# Reading a nanobody interface with HesB

The target is the Fe-S cluster assembly protein HesB from Amycolatopsis.

Target sequence: MFTITESAAEAINQLTAAQDVQVRGGLRMTLSGLPEDGAALSVEITSHPAPGDDVVDAAGTQVFLARETRVRLADKILDARKDVNGHFTFLVANPQ

Starting nanobody, numbered sequentially along its chain: QVQLVESGGGLVQAGGSLRLSCAASGFTLRIVTMAWYRQAPGKEREWVAAIDTGSGSTRYADSVKGRFTISRDNAKNTVYLQMNSLKPEDTAVYYCNVEVEVSPNVYFEYWGQGTQVTVSA

In silico complex, binder last:
């Protein structure tokens, strides 16, 4: 199961509020490209999910996973922290 | 596929030097910050040094100022940590960290697997 930490949920809430999309917005995650070509993770704040997205609710926030992204992120953890530049920065981690 | 590969760790005597490297590959988005962190056994991971890829500005933790130098190869996405005057308390696993801006004001970070540095008395 793809997991969203409390820190990641807080970061998403602050980012959606800053872009005035807090009510229905969330962090949208997409894997692009073929696995054999080195698929790239793409992330953005959006005002709503796209058709066919999986919607993951956690701690009052939403993450939108484009179709094949959910399968490829199964068992992964979305976390966030404030970095040395003061930005909220996200990472995808493996469970232990 | 995004990869960060650290190298250059090892065993060194106190007062010695090591140079760590971190090669970043597979990034299609702009890297904005490259940094080094370390974690000693039983301690929290701590920030060591950072370099801003735009300005080239560098910053250091107080514990390493004057001894460590972070630098970057402009032709490659490779960051280095020159560690001089090493002390036993510098013993740790050193991690490369890269921050990318994936969309306006949305940042993602990536971590390397770490390289062991051991400083013997």
């Amino acid at each position: 199961m793809f997991t969203i930490t409390e820190s990641a949920a807080e970061a998403i809430n602050q980012l959606t509020a800053a872009q005035d999309v807090q009510v229905r917005g969330g962090l949208r995650m997409t894997l692009s490209g073929l696995p054999e070509d080195g698929a790239a993770l793409s992330v953005e704040i959006t005002s709503h999910p796209a058709p066919g997205d999986d919607v993951v609710d956690a701690a009052g926030t939403q993450v939108f996973l484009a179709r094949e992204t959910r399968v490829r992120l199964a068992d992964k953890i979305l976390d966030a922290r404030k970095d040395v530049n003061g930005h909220f920065t996200f990472l995808v981690a493996n469970p232990q | 596929q995004v990869q960060l590969v650290e190298s250059g760790g090892g065993l060194v005597q106190a007062g010695g030097s090591l140079r760590l490297s971190c090669a970043a590959s597979g990034f299609t988005l702009r890297i904005v910050t490259m940094a080094w962190y370390r974690q000693a056994p039983g301690k929290e991971r701590e920030w060591v040094a950072a370099i801003d890829t735009g300005s080239g500005s560098t910053r250091y933790a107080d514990s390493v100022k004057g001894r460590f130098t972070i630098s970057r190869d402009n032709a490659k996405n490779t960051v280095y940590l020159q560690m001089n005057s090493l002390k036993p308390e510098d013993t740790a696993v050193y991690y490369c960290n890269v921050e990318v801006e994936v969309s306006p004001n949305v940042y993602f970070e990536y971590w390397g697997q770490g390289t062991q540095v051991t400083v013997s008395a």

Every structure and outcome here comes from computing and comparing predicted complexes, and none is measured.

## 1. Y107T

Binder Tyr107, in CDR3, rests against target His87 and Thr89 and pairs its backbone with Phe90. For binding to the target, is Y107T an upgrade or a downgrade?

Prediction: A large downgrade. The variant has no reliable pose, so its contacts cannot be read. Threonine is probably too short to cover the target strand as an aromatic ring does. The starting design remains the parent, our best design so far.

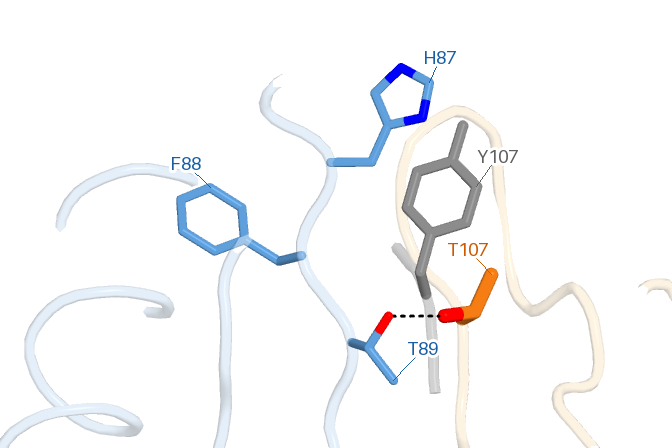
Y107T beside target His87, Phe88 and Thr89, with the old side chain gray, the new one orange and target residues blue. In every panel, a dashed line is a polar contact in that particular model; a bond that most other predictions lack is treated as absent in the text.

## 2. S103T

Binder Ser103 hydrogen-bonds to the backbone of target Val43 and touches Glu44. Should we classify S103T as affinity-enhancing, affinity-reducing or neutral?

Prediction: Strongly affinity-reducing. No convincing complex emerges. Threonine retains a hydroxyl, so its extra methyl group may be the problem so close to the target backbone.

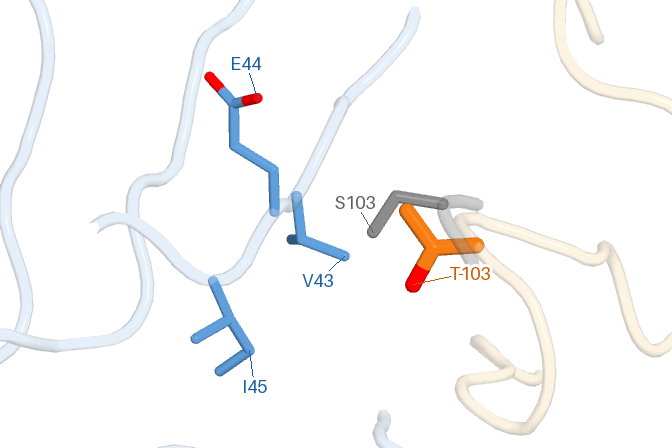
S103T with target Val43, Glu44 and Ile45.

## 3. V102L

Binder Val102 lies against target Val43. Would V102L bind less well than the parent?

Prediction: Yes, far less well. The nanobody cannot be placed with confidence. Both side chains are hydrophobic, which suggests that leucine's extra length is hard to accommodate.

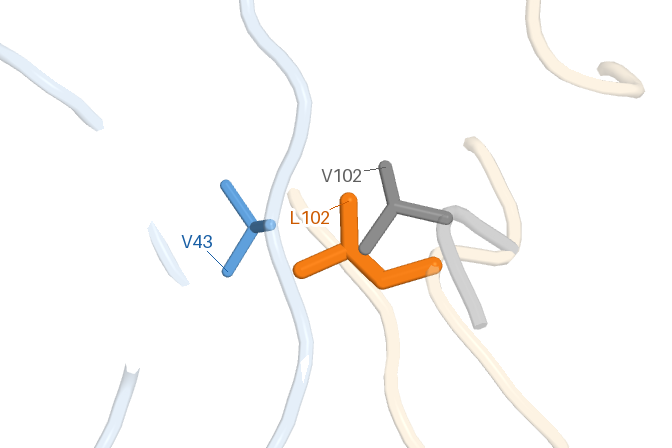
V102L laid onto the parent's pose, beside target Val43.

## 4. S103L

Return to binder Ser103 and its hydrogen bond to the target's Val43 backbone. Is S103L an upgrade or a downgrade?

Prediction: A downgrade. Leucine only grazes target Ile45. Elsewhere, binder Glu99 gains a salt bridge to target Arg81 and binder Asn105 reaches target His87, but the binder's Thr33, Tyr37 and Trp47 all lose contacts. Removing the small polar anchor apparently shifts the wider interface.

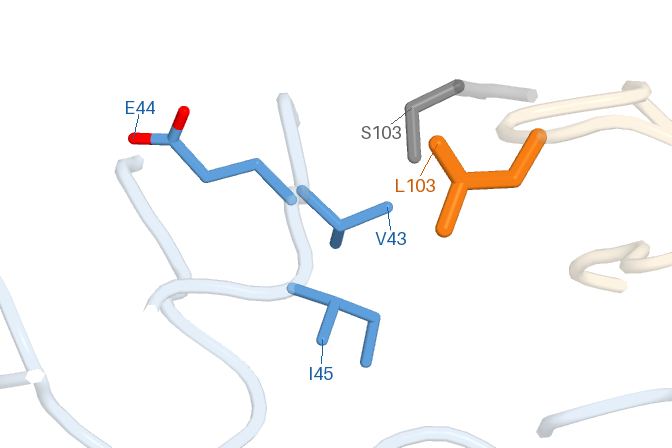
S103L with target Val43, Glu44 and Ile45.

## 5. E99F

Binder Glu99, in CDR3, hydrogen-bonds to target Asn85 but sits near another negative charge, target Asp83. Does E99F enhance affinity, reduce it or leave it unchanged?

Prediction: It greatly reduces affinity, and leaves no dependable pose. Phenylalanine removes the like-charge pairing, but a bulky ring without hydrogen-bonding groups probably suits this polar patch poorly.

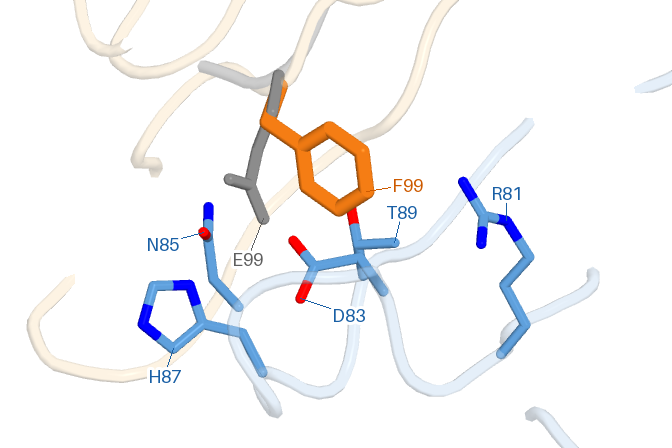
E99F laid onto the parent's pose, among target Arg81, Asp83, Asn85, His87 and Thr89.

## 6. V102A

Now binder Val102, which touches target Val43, is shortened. Would V102A bind less well than the parent?

Prediction: No, it would bind better. Alanine still touches target Val43, so the contacts alone do not explain the gain. Taken with the leucine result, it suggests that space here is tight. This variant becomes the parent.

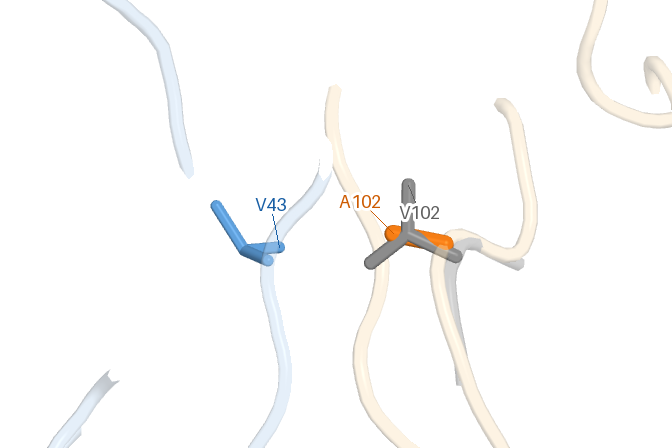
V102A beside target Val43.

## 7. F108R

Binder Phe108 nestles among target Val43, Phe90, Leu91 and Val92. Is F108R a step up or down for binding?

Prediction: A step down. Arginine still touches target Val43 and hydrogen-bonds to the Leu41 backbone, but gives up the other three partners. Binder Glu99 gains contacts, while binder Ala102 loses one. A charged side chain is probably a poor substitute for a ring on this hydrophobic surface.

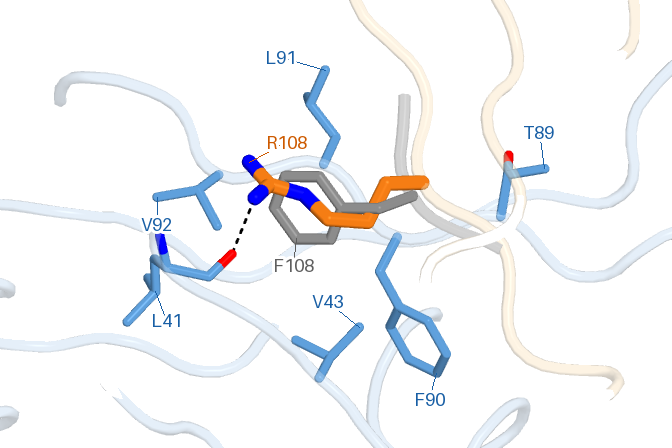
F108R with target Leu41, Val43 and Thr89 through Val92.

## 8. Y107F

Binder Tyr107 leans on target His87 and Thr89, and this mutation removes only its hydroxyl. Is Y107F affinity-enhancing, affinity-reducing or neutral?

Prediction: About neutral. Phenylalanine keeps both contacts and the backbone bond to target Phe90. Set beside Y107T, this suggests that the ring matters much more than the hydroxyl. The parent keeps tyrosine.

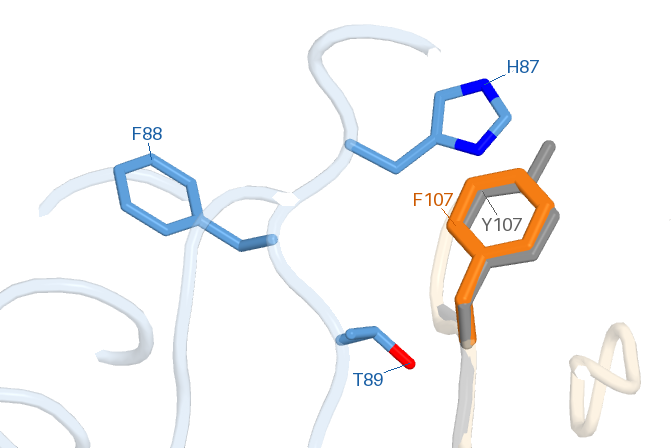
Y107F with target His87, Phe88 and Thr89.

## 9. V106I

Binder Val106, in CDR3, contacts target Val43 and Phe90. Would V106I weaken binding relative to the parent?

Prediction: No, it would strengthen it. Isoleucine keeps both partners and also reaches target Leu27, Glu44 and Ile45, while neighbouring contacts rearrange. The added carbon seems to fill space among the target's strands. Ile106 is carried forward.

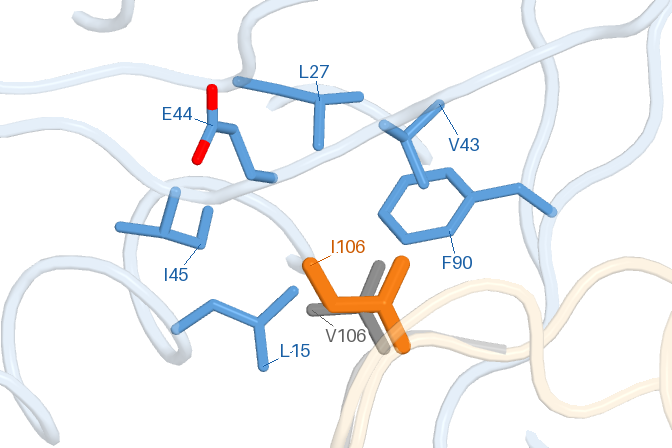
V106I among target Leu15, Leu27, Val43, Glu44, Ile45 and Phe90.

## 10. E99P

Binder Glu99, still near target Asp83, now hydrogen-bonds to target Asn85 and Thr89. Is E99P an upgrade or a downgrade?

Prediction: A large downgrade. Proline merely brushes target Thr89, and both hydrogen bonds disappear. As with phenylalanine, losing the polar contacts appears to outweigh any relief from repulsion. Proline may also strain the base of CDR3.

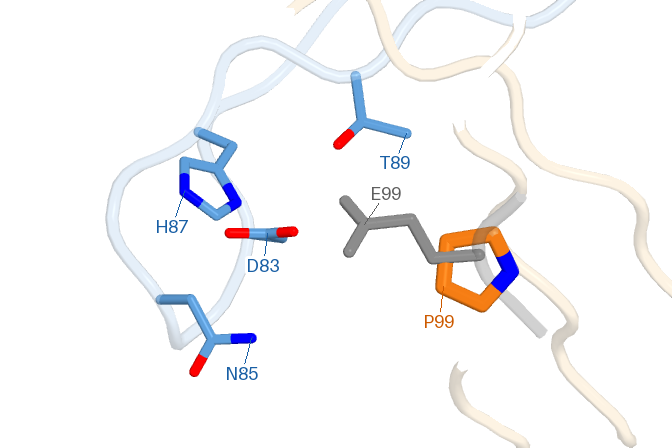
E99P with target Asp83, Asn85, His87 and Thr89.

## 11. Y107F/F108Y

Binder Tyr107 covers target His87 and Thr89, while binder Phe108 meets target Leu41, Val43, Leu78 and Phe90. How should we classify Y107F/F108Y: affinity-enhancing, affinity-reducing or neutral?

Prediction: Strongly affinity-reducing. Binder Phe107 loses target His87, though it adds a backbone bond to Val92. Binder Tyr108 leaves target Val43, Leu78 and Phe90, lying instead against Ala39, Leu41 and Val92 and hydrogen-bonding to the Ala39 backbone. Since Y107F alone is neutral in an earlier parent, F108Y is the likelier cause, perhaps because its hydroxyl resists burial.

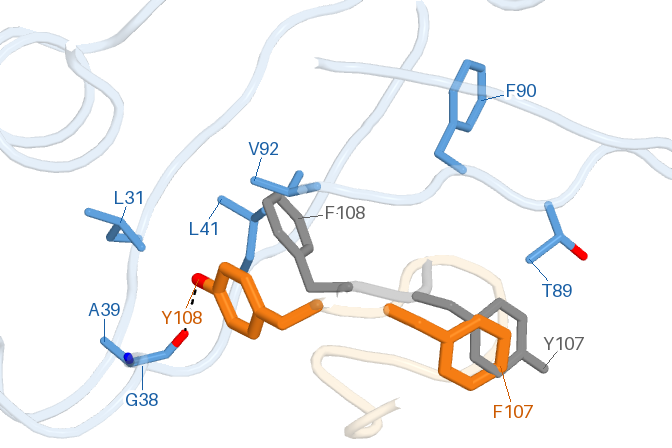
Y107F/F108Y with the parent laid onto the new pose, near target Ala39, Leu41, Thr89, Phe90 and Val92.

## 12. E109D

Binder Glu109 forms a salt bridge with target Arg81, and its backbone bonds to target Thr89 and Phe90. Would E109D bind less well than the parent?

Prediction: Yes, much less well. No trustworthy pose is found. Aspartate keeps the charge but is one carbon shorter, so it may be unable to reach the arginine while the backbone stays paired.

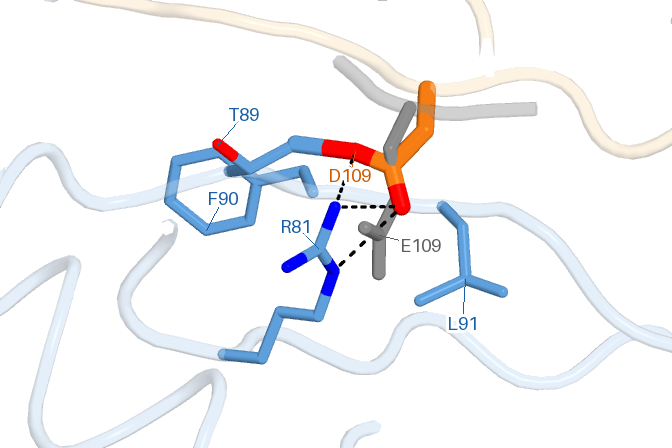
E109D with target Arg81, Thr89, Phe90 and Leu91.

## 13. T33I

In CDR1, binder Thr33 hydrogen-bonds to target Asn85, a loop residue. For binding, is T33I an upgrade or a downgrade?

Prediction: An upgrade. Isoleucine loses that bond and only skims target Asp83 and Asn85. Binder Glu99 trades its hydrogen bond with target Thr89 for packing against Asp83 and Thr89. These contacts offer no clear explanation for the gain. Ile33 joins the parent.

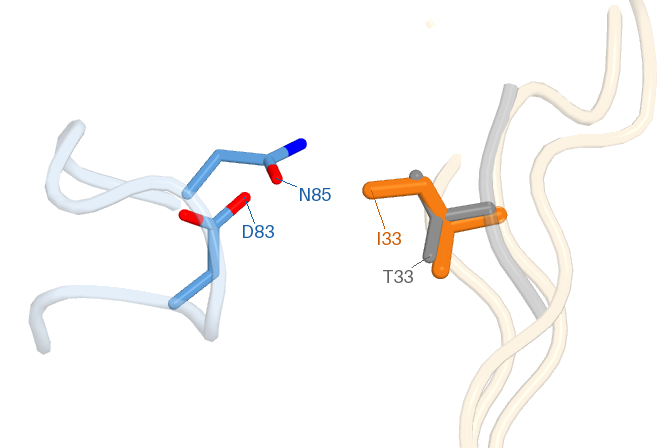
T33I beside target Asp83 and Asn85.

## 14. I106E

In this parent, binder Ile106 sits among target Leu15, Val43, Glu44 and Phe90. Does I106E enhance affinity, reduce it or make no difference?

Prediction: It sharply reduces affinity, and the binding pose becomes uncertain. Glutamate would probably bury a charge among hydrophobic side chains, next to the target's own negative Glu44.

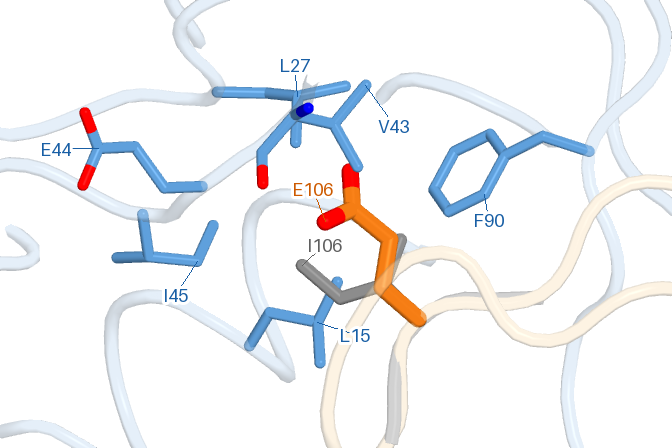
I106E laid onto the parent's pose, among target Leu15, Leu27, Val43, Glu44, Ile45 and Phe90.

## 15. L29H/I33M

Two CDR1 residues make only glancing contact: binder Leu29 with target Leu41, and binder Ile33 with target Asp83 and Asn85. Would L29H/I33M bind less well than the parent?

Prediction: No, it would bind better. Histidine hydrogen-bonds to the target's Leu41 backbone, methionine settles against target Val84, and binder Glu99 gains a hydrogen bond to target His87. Firmer contact at either position could help, but the two effects cannot be separated. Both mutations are kept.

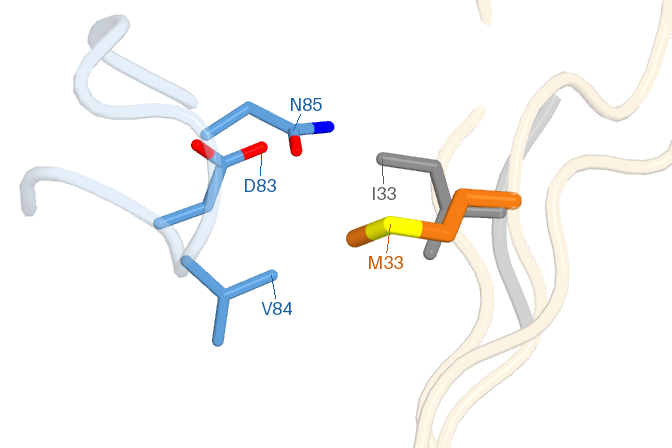
I33M beside target Asp83, Val84 and Asn85.

## 16. E109V

Binder Glu109 lies along target Arg81, Thr89 and Leu91, still salt-bridged to the arginine. Is E109V an upgrade or a downgrade?

Prediction: A large downgrade. Valine retains contact with target Thr89 and Leu91 and the backbone bond to Phe90. The salt bridge vanishes, however, and binder Tyr37 also lets go of target Arg81. Together with E109D, this suggests that both charge and reach matter. The parent keeps glutamate.

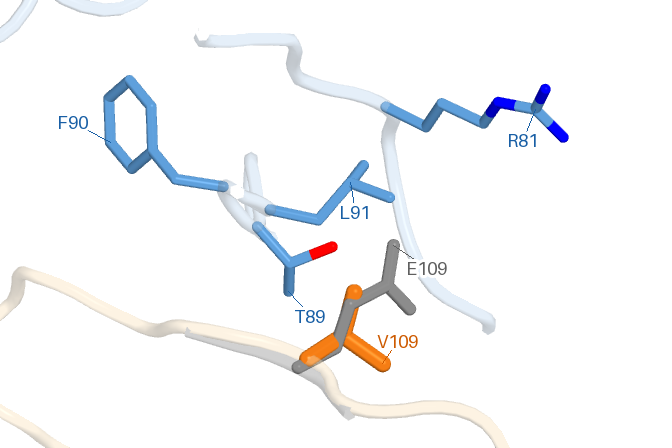
E109V with target Arg81, Thr89, Phe90 and Leu91.

## What HesB wants from a binder

The best design carries L29H/T33M/V102A/V106I and is predicted to bind far better than the starting nanobody.

Its sequence: QVQLVESGGGLVQAGGSLRLSCAASGFTHRIVMMAWYRQAPGKEREWVAAIDTGSGSTRYADSVKGRFTISRDNAKNTVYLQMNSLKPEDTAVYYCNVEVEASPNIYFEYWGQGTQVTVSA

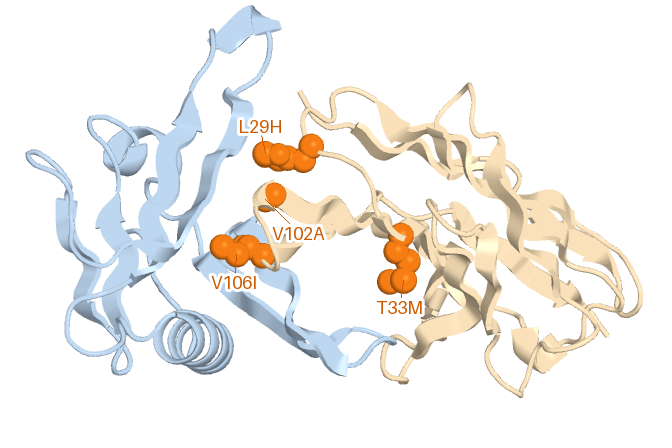
The whole final complex, with the target pale blue, the binder pale orange and the side chains of L29H/T33M/V102A/V106I as orange spheres.

The predictions favor a CDR3 that pairs its backbone with the target strand at Thr89 and Phe90, through binder positions 107 and 109. Alongside, binder Ile106 and Phe108 cover the hydrophobic surface around target Val43 and Phe90. Binder position 107 does best with a ring, either tyrosine or phenylalanine, while the loop before it prefers small residues: alanine at 102 and hydrogen-bonding serine at 103.

On the polar side, they favor binder Glu109 reaching target Arg81, and binder Glu99 staying despite the nearby target Asp83. Framework residues Tyr37, Trp47 and Arg59, never varied here, add contacts with target Arg81, Val84 and Asn85. In CDR1, His29 and Met33 are favored as a pair.

In the binder, the predictions argue against extra bulk at 102 or 103, losing the ring at 107, charge at 106 or 108, and probably a hydroxyl at 108. They also disfavor nonpolar replacements for Glu99 or Glu109, and even shortening Glu109 by a single carbon.